Q: What is the target?

A: It is protein SDA1 from Rotaria sordida, possibly just one domain of it. The binder is a nanobody of 116 residues.

Q: Here is the target sequence: MPGNDRLTRSLPHLQNLIKRDPDAYREDFKLQYLHFESQFMELTAKPDIWNKSLAENISFVSQVAHCYPEESKGLSQMFMDVLRLYSTVLNNDIRLVIVRALILMRNRGLIDCTSLCELFFLRLLQCQDRLLRVTIQTHY

And here is the starting nanobody: QLQLVESGGGLVQAGGSMRLSCAASGSVSIKYSGWHRQAPGKQRELVAAISDEVTYYDDSVKGRFTISRDNTKNTVYLQMNSLKVEDTAVYYCARGGADSLPRPYWGQGTQVTVSS

Predicted complex (target, then binder):
């Protein structure tokens, strides 16, 4: 079946398939991860623009990263770095999606809590975004 | 640091072919390479990407465009065949290392114009 939109439309289904058999779906994950990387590169060019497909991809990769540690090795650092570089200029909704992804990955033991505390406390609590501040304060 | 030099592009008739090149200078190891395009009045869109052994193509170019790389020259290519008027756009090379995706390197953009 042609088209990258089909991969995006199937993300919740692919997530469930991965949970049952990560090895069988490794190539599907790798393709979706390449798409995610490409969208993430586009975010850095236009950080203030909302992108629903990217938001869905961020949620997907963060949900299954523990199944593919080698293929997603740099994911947490990538999320932390974009927040450090673009914290106040990122689209508010994308920034919140990234923060929620980092919290999920921390809760699964994928990220050192000290590194997140420094990012959240020193940078993100300074943002004029009440929902972001409440989300951080609730989970930290 | 990484600097990108794009080459290729220009005017071509529909049905023709063209190859874009994007050479990276510097000692940074490149993991991701991709081509994105932006037609007038439209958002930038992904055309093709390569990372490790995985390649991706947008449906509108699949079968007509081929992304490839030459690691000895640190260069990525986009071979465009059977060009259509709707392929007219500015094409941007994007490249990054495993640790540098949040600071991607973008080329200056290369105009491709397909005339009927």
């Amino acid at each position: 079946m042609p088209g990258n939109d089909r991969l995006t439309r199937s993300l919740p289904h692919l997530q469930n398939l991965i949970k049952r058999d990560p090895d069988a779906y490794r190539e599907d994950f790798k393709l979706q991860y390449l798409h995610f990387e490409s969208q993430f590169m586009e975010l850095t060019a236009k950080p203030d623009i909302w992108n629903k497909s990217l938001a869905e991809n961020i949620s997907f990769v963060s949900q299954v990263a523990h199944c593919y540690p080698e293929e997603s090795k740099g994911l947490s650092q990538m999320f932390m770095d974009v927040l450090r570089l673009y914290s106040t200029v990122l689209n508010n909704d994308i920034r919140l999606v990234i923060v929620r992804a980092l919290i999920l990955m921390r809760n699964r033991g994928l990220i050192d809590c000290t590194s997140l505390c420094e990012l959240f406390f020193l940078r993100l609590l300074q943002c004029q975004d009440r929902l972001l501040r409440v989300t951080i304060q609730t989970h930290y | 640091q990484l600097q990108l030099v794009e080459s290729g592009g220009g005017l071509v008739q529909a049905g023709g072919s063209m190859r874009l090149s994007c050479a990276a200078s510097g000692s940074v190891s490149i993991k991701y390479s991709g081509w994105h395009r932006q037609a007038p009045g439209k958002q930038r869109e992904l055309v093709a990407a390569i990372s490790d052994e995985v390649t991706y193509y947008d449906d509108s170019v699949k079968g007509r465009f081929t992304i490839s790389r030459d690691n000895t020259k640190n260069t990525v290519y986009l071979q465009m065949n059977s060009l259509k008027v709707e392929d007219t756009a500015v094409y941007y090379c994007a490249r990054g290392g495993a640790d540098s995706l949040p600071r991607p390197y973008w080329g200056q953009g290369t105009q491709v114009t397909v005339s009927s």

Where do they meet?

A: All structures and outcomes here are computational predictions, with no experimental check. Numbering runs sequentially along each chain, without an antibody scheme. The site centres on a target helix that presents hydrophobic Leu31, Leu34 and Met41 among polar Glu37, Ser38 and Glu42. The binder's CDR2 covers the leucines, CDR1 lies over the middle, framework residues meet Glu42, and CDR3 reaches across to a second helix carrying Met78. Each trial is compared with the working design, meaning the best so far.

Q: What does Ser51Leu in the binder's CDR2 do?

A: It is predicted to be strongly deleterious. Ser51 only grazes target Leu34 and Glu37, and with leucine the binder has no reliable placement. A small polar side chain may be what fits this close to the helix.

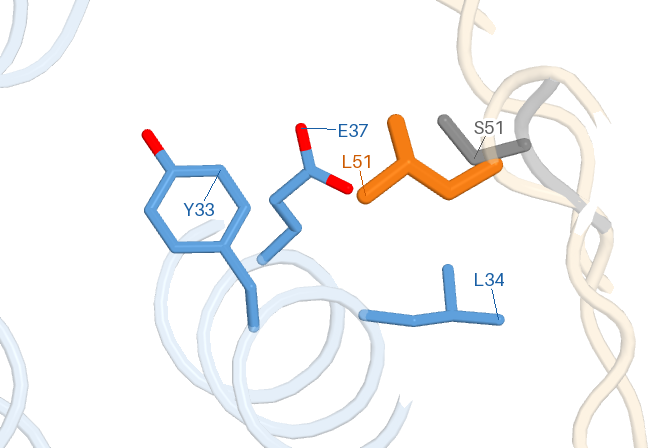
Ser51Leu is overlaid on the earlier pose, with the old side chain gray, the new one orange, and target Tyr33, Leu34 and Glu37 blue. The close-ups each come from a single predicted structure, whose polar contacts are dashed; the text follows the consensus of the predictions, so the two can differ.

Q: And Val54Lys, in the same loop?

A: That is a large predicted loss. Val54 nestles against target Lys30, Leu31 and Leu34, while the variant's pose is uncertain. Lysine would bring a positive charge to a greasy patch beside another lysine, a plausible mismatch.

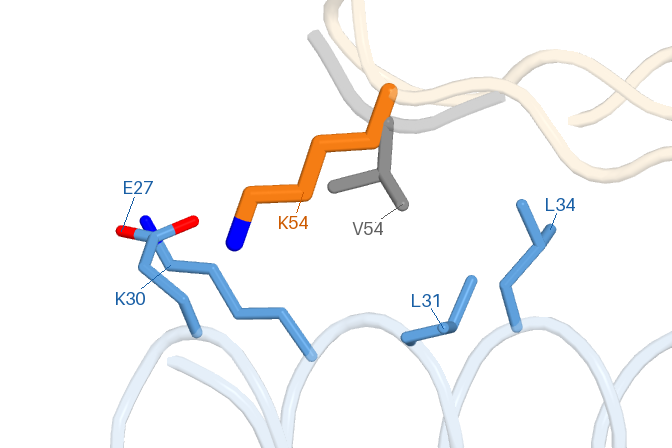
Val54Lys is superimposed on the earlier pose beside target Glu27, Lys30, Leu31 and Leu34.

Q: How does Arg103Asn in CDR3 fare?

A: The swap is predicted to be neutral. Arginine rests against target Leu85, which the shorter asparagine hardly reaches, so that contact seems to contribute little. The working design keeps Arg103.

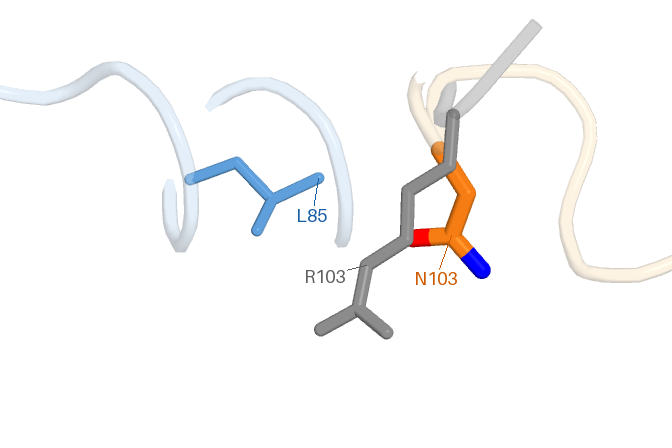
Arg103Asn is shown with target Leu85.

Q: What about Ala49Tyr in CDR2?

A: The prediction is a large loss. Ala49 sets its methyl group against target Leu34, and the tyrosine variant cannot be placed with confidence. There is probably too little room for a ring.

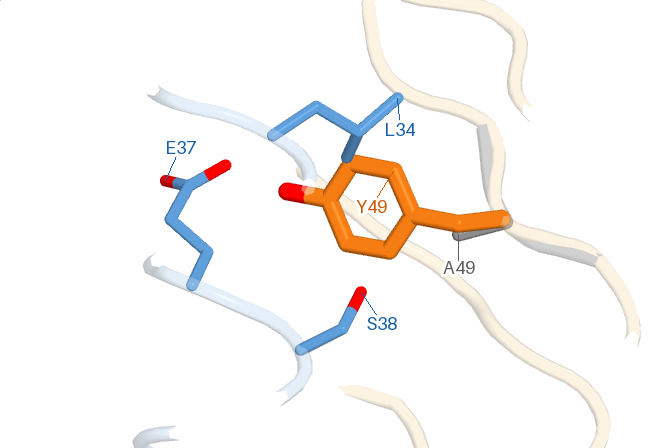
Ala49Tyr is laid over the earlier pose near target Leu34, Glu37 and Ser38.

Q: What happens with Val54Tyr?

A: It is predicted to be highly deleterious. Tyrosine keeps the contact with target Lys30 and reaches Pro2, but gives up valine's packing against Leu31 and Leu34. Elsewhere, binder Lys31 loses its salt bridge to target Glu37, binder Tyr32 leaves that same glutamate, and binder Tyr56 leaves target Leu31. Together with the lysine result, this suggests that the patch suits a compact hydrophobic residue.

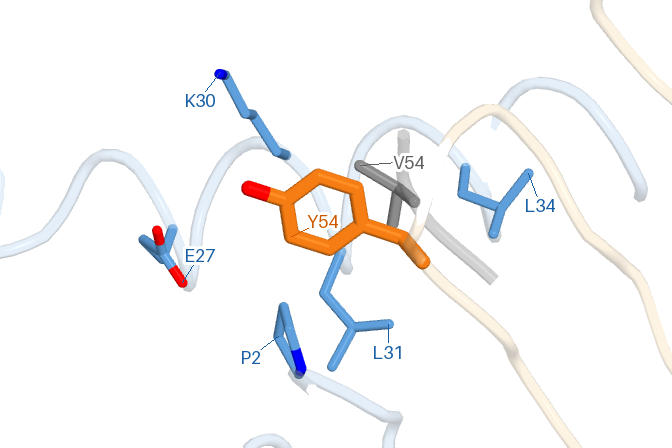
Val54Tyr appears with target Pro2, Glu27, Lys30, Leu31 and Leu34.

Q: And Ile50Met in CDR2 together with Arg103Trp?

A: The pair gives a large predicted loss. Beforehand, Ile50 brushes target Leu34 and Arg103 lies against target Leu85. Afterwards there is no dependable pose to interpret, and neither swap can be blamed individually.

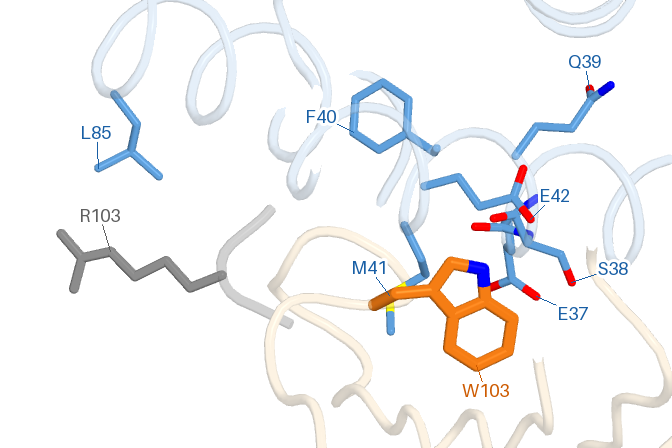
Arg103Trp is overlaid on the earlier pose, with target residues including Glu37, Met41, Glu42 and Leu85.

Q: What comes of pairing Ala49Val with Leu101Phe in CDR3?

A: They are predicted to be strongly deleterious. Ala49 contacts target Leu34, and Leu101 contacts target Glu37 and Met78, but the variant's placement is unreliable. Both swaps stay hydrophobic while adding bulk. Crowding at position 49 would agree with the tyrosine result there, although the phenylalanine could also be responsible.

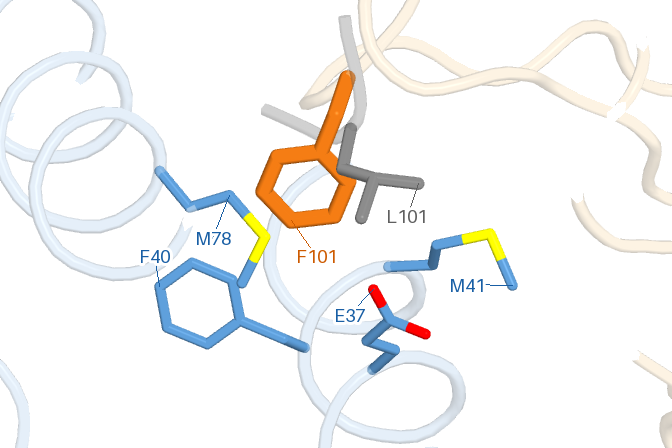
Leu101Phe is shown among target Glu37, Phe40, Met41 and Met78.

Q: What does Asp99Gly in CDR3 do?

A: It is predicted to be beneficial, and it joins the working design. Aspartate has no consistent target contact, and glycine only skims target Gly74 and Gln77, so new packing hardly explains the gain. Removing a charge near a rather acidic surface may help, as may glycine's freedom to bend the loop.

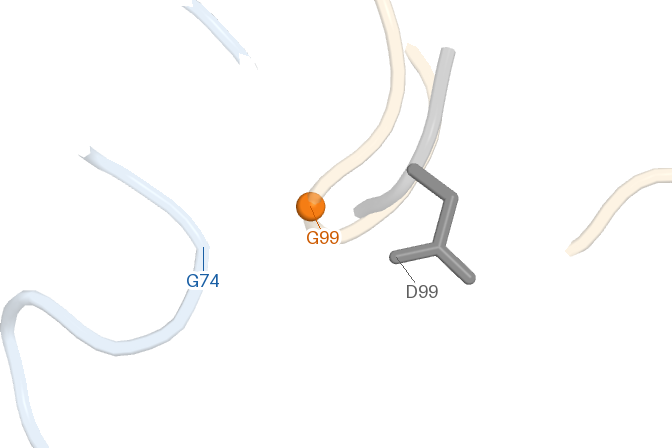
Asp99Gly is shown near target Gly74.

Q: How about Arg95Leu, also in CDR3?

A: This is a predicted loss. Both side chains make only glancing contact with target Met41, so the contacts leave the result unexplained. Arg95 stays.

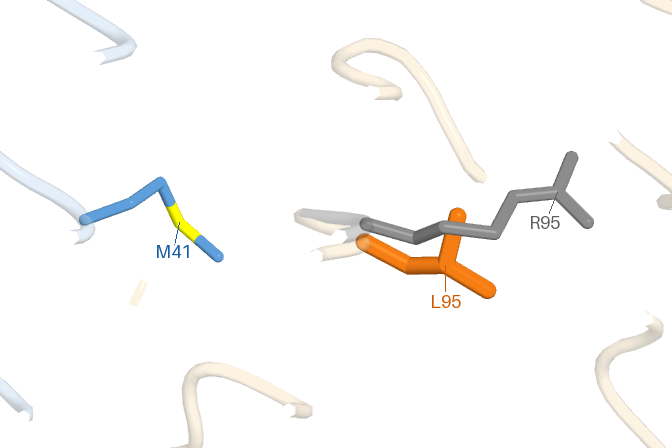
Arg95Leu appears beside target Met41.

Q: And Lys31Ser in CDR1?

A: The swap is predicted to be deleterious. Lys31 forms a salt bridge with target Glu37, whereas the short, uncharged serine finds no lasting partner. Binder Pro104 also loses its packing against target Thr44. The missing charge pair is a likely cause.

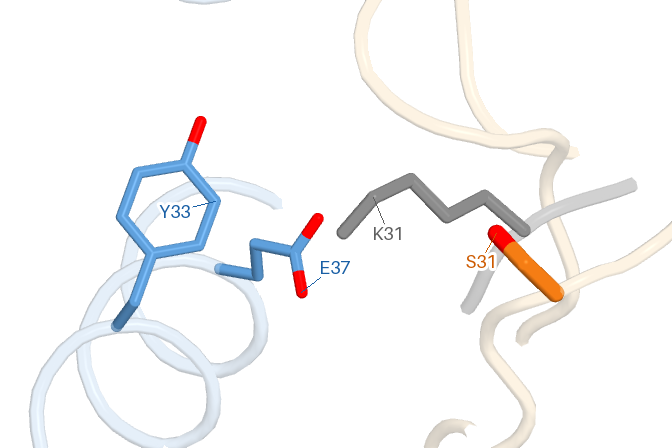
Lys31Ser is shown with target Tyr33 and Glu37.

Q: What about Lys31Arg combined with Arg95Val?

A: A loss is predicted here too. Arginine keeps the positive charge at position 31 but does not keep the bridge to target Glu37, which suggests that geometry matters as well. Val95, like the arginine it replaces, scarcely meets target Met41. Binder Leu101, whose contacts vary between designs, gains packing against target Met41 and Met78 without rescuing the pair. The trial does not separate the two swaps.

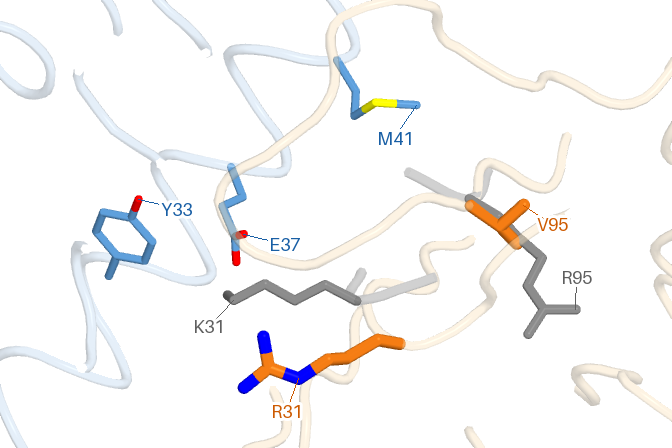
Lys31Arg and Arg95Val are shown with target Tyr33, Glu37 and Met41.

Q: How does Gly99Arg turn out?

A: It is predicted to be deleterious, so Gly99 stays. Glycine's faint contacts with target Gly74 and Gln77 give way to an equally faint one with Asp81, with no salt bridge. Binder Leu101 gains contacts with target Glu37, Met41 and Met78, so added packing is no guarantee of improvement. Since both aspartate and arginine trail glycine, the position may prefer flexibility or a lack of charge.

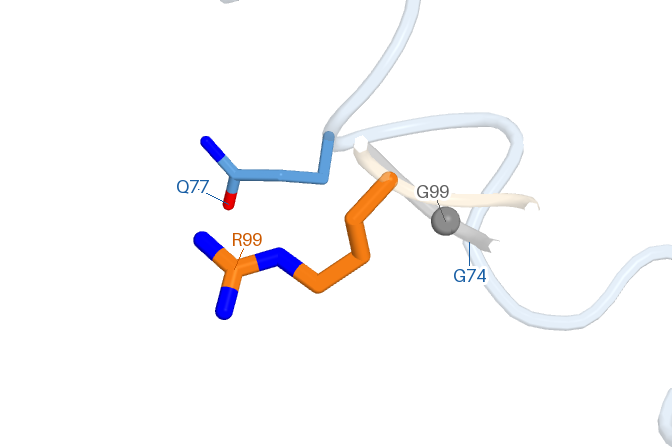
Gly99Arg appears near target Gly74 and Gln77.

Q: And Glu53Leu in CDR2 with Arg103Asp?

A: Together they bring a large predicted loss. In the working design, Glu53 has no stable target contact and Arg103 now only grazes target Thr44, yet the variant has no trustworthy pose. Such sparse contacts explain neither the size of the loss nor which swap causes it.

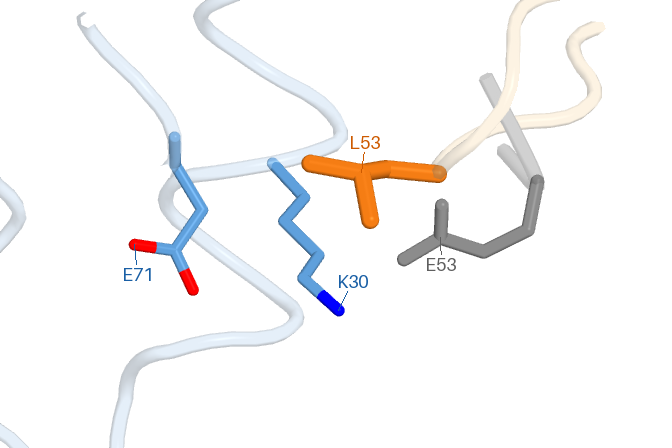
Glu53Leu is superimposed on the earlier pose with target Lys30 and Glu71.

Q: What does Tyr32Phe in CDR1 do?

A: It is predicted to be strongly deleterious. Tyr32 lies across target Glu37, Ser38 and Met41 and hydrogen-bonds to Ser38. Phenylalanine, lacking only the hydroxyl, retains just the Met41 contact. Target Glu37 also loses its salt bridge with binder Lys31 and a hydrogen bond that binder Ser51 makes in the working design.

New contacts appear elsewhere: binder Gln43 meets target Ile49, the backbone of binder Leu46 hydrogen-bonds to target Glu42, and binder Tyr56 hydrogen-bonds to target His35. The pattern suggests that the binder shifts, and that the hydroxyl helps to seat it on the helix.

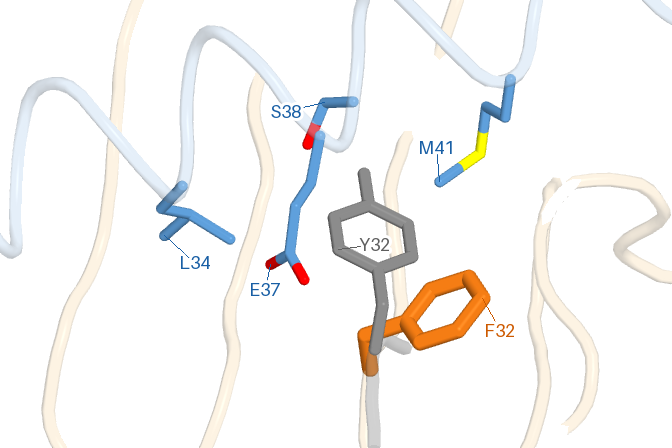
Tyr32Phe is shown against target Leu34, Glu37, Ser38 and Met41.

Q: What about Gly96Leu and Pro104Asn, both in CDR3?

A: The pair is a predicted gain, and both swaps enter the working design. Gly96 only brushes target Met41, while leucine packs against target Glu37 and Met78. Position 104 trades proline's contact with target Thr44 for asparagine's with Met41. Binder Ala94 also gains packing against that methionine, and binder Trp106 hydrogen-bonds to its backbone. Leucine may fill space between the helices, and removing proline may let the loop settle around Met41, but neither swap can take the credit alone.

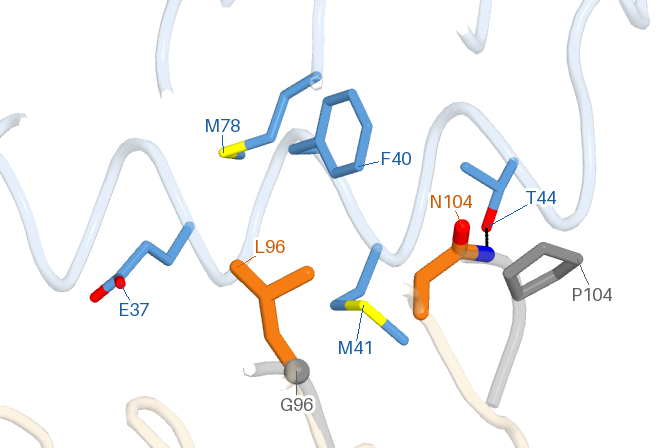
Gly96Leu and Pro104Asn are shown with target Glu37, Phe40, Met41, Thr44 and Met78, with the old binder overlaid on the new pose.

Q: And Ile50Leu with Gly99Leu?

A: That combination is predicted to be neutral and is not carried forward. Either residue at position 50 just skims target Leu34. Leu99 packs against target Lys73, where glycine only grazes Lys73 and Gly74. Binder Arg44 gains a salt bridge with target Glu42, while binder Tyr32 loses its hydrogen bond to target Ser38. These changes may offset one another, and they caution against attributing the whole Tyr32Phe loss to that bond.

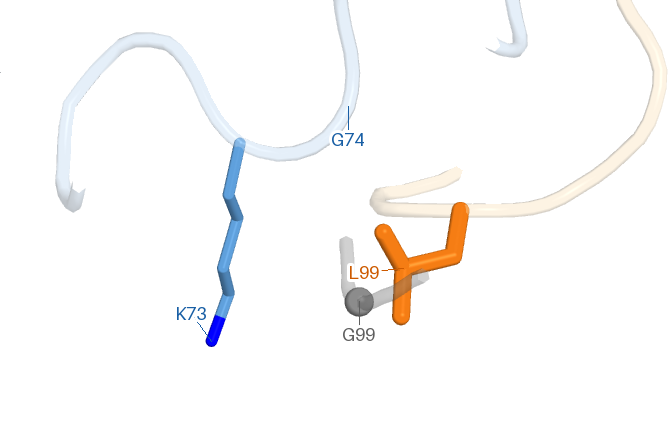
Gly99Leu appears beside target Lys73 and Gly74.

Q: Which design comes out best overall?

A: It is the one carrying Gly96Leu, Asp99Gly and Pro104Asn, a large predicted gain over the start with a confidently modelled interface. Its sequence is: QLQLVESGGGLVQAGGSMRLSCAASGSVSIKYSGWHRQAPGKQRELVAAISDEVTYYDDSVKGRFTISRDNTKNTVYLQMNSLKVEDTAVYYCARLGAGSLPRNYWGQGTQVTVSS

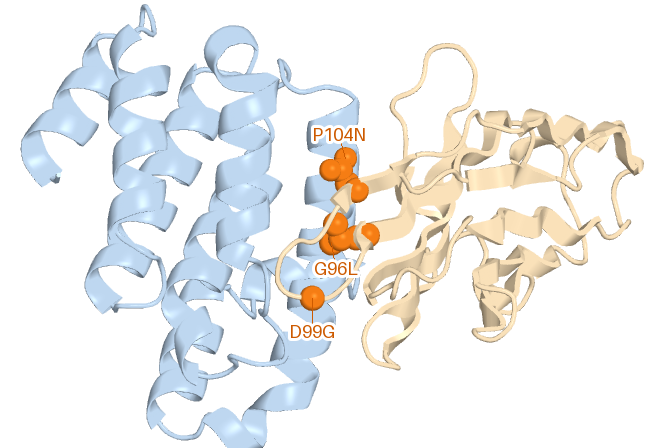
The whole final complex shows the target in pale blue and the binder in pale orange, with side chains that differ from the start as orange spheres.

Q: What does this target want from a binder?

A: The predictions favor compact binder residues around target Leu34: alanine at 49, serine at 51 and hydrophobic valine at 54. Around target Glu37 and Ser38, they favor a specific polar arrangement, made up of the binder's Lys31 salt bridge, its Ser51 hydrogen bond, and Tyr32 with both ring and hydroxyl. In CDR3, they favor Leu96 and Asn104 as a pair, covering target Glu37, Met41 and Met78, along with glycine at 99 and the original arginine at 95.

The modelled interface also includes binder His36 hydrogen-bonding to target Glu42, binder Tyr56 against target Leu34 and His35, binder Pro102 on the second helix, and binder Trp106 by target Met41, Thr44 and Ala45, although no trial swaps these positions.

The predictions argue against bulk at binder positions 49, 51 and 54, lysine on the target's leucine patch, a charge at binder position 99, and swaps that break the salt bridge to target Glu37, however conservative they look.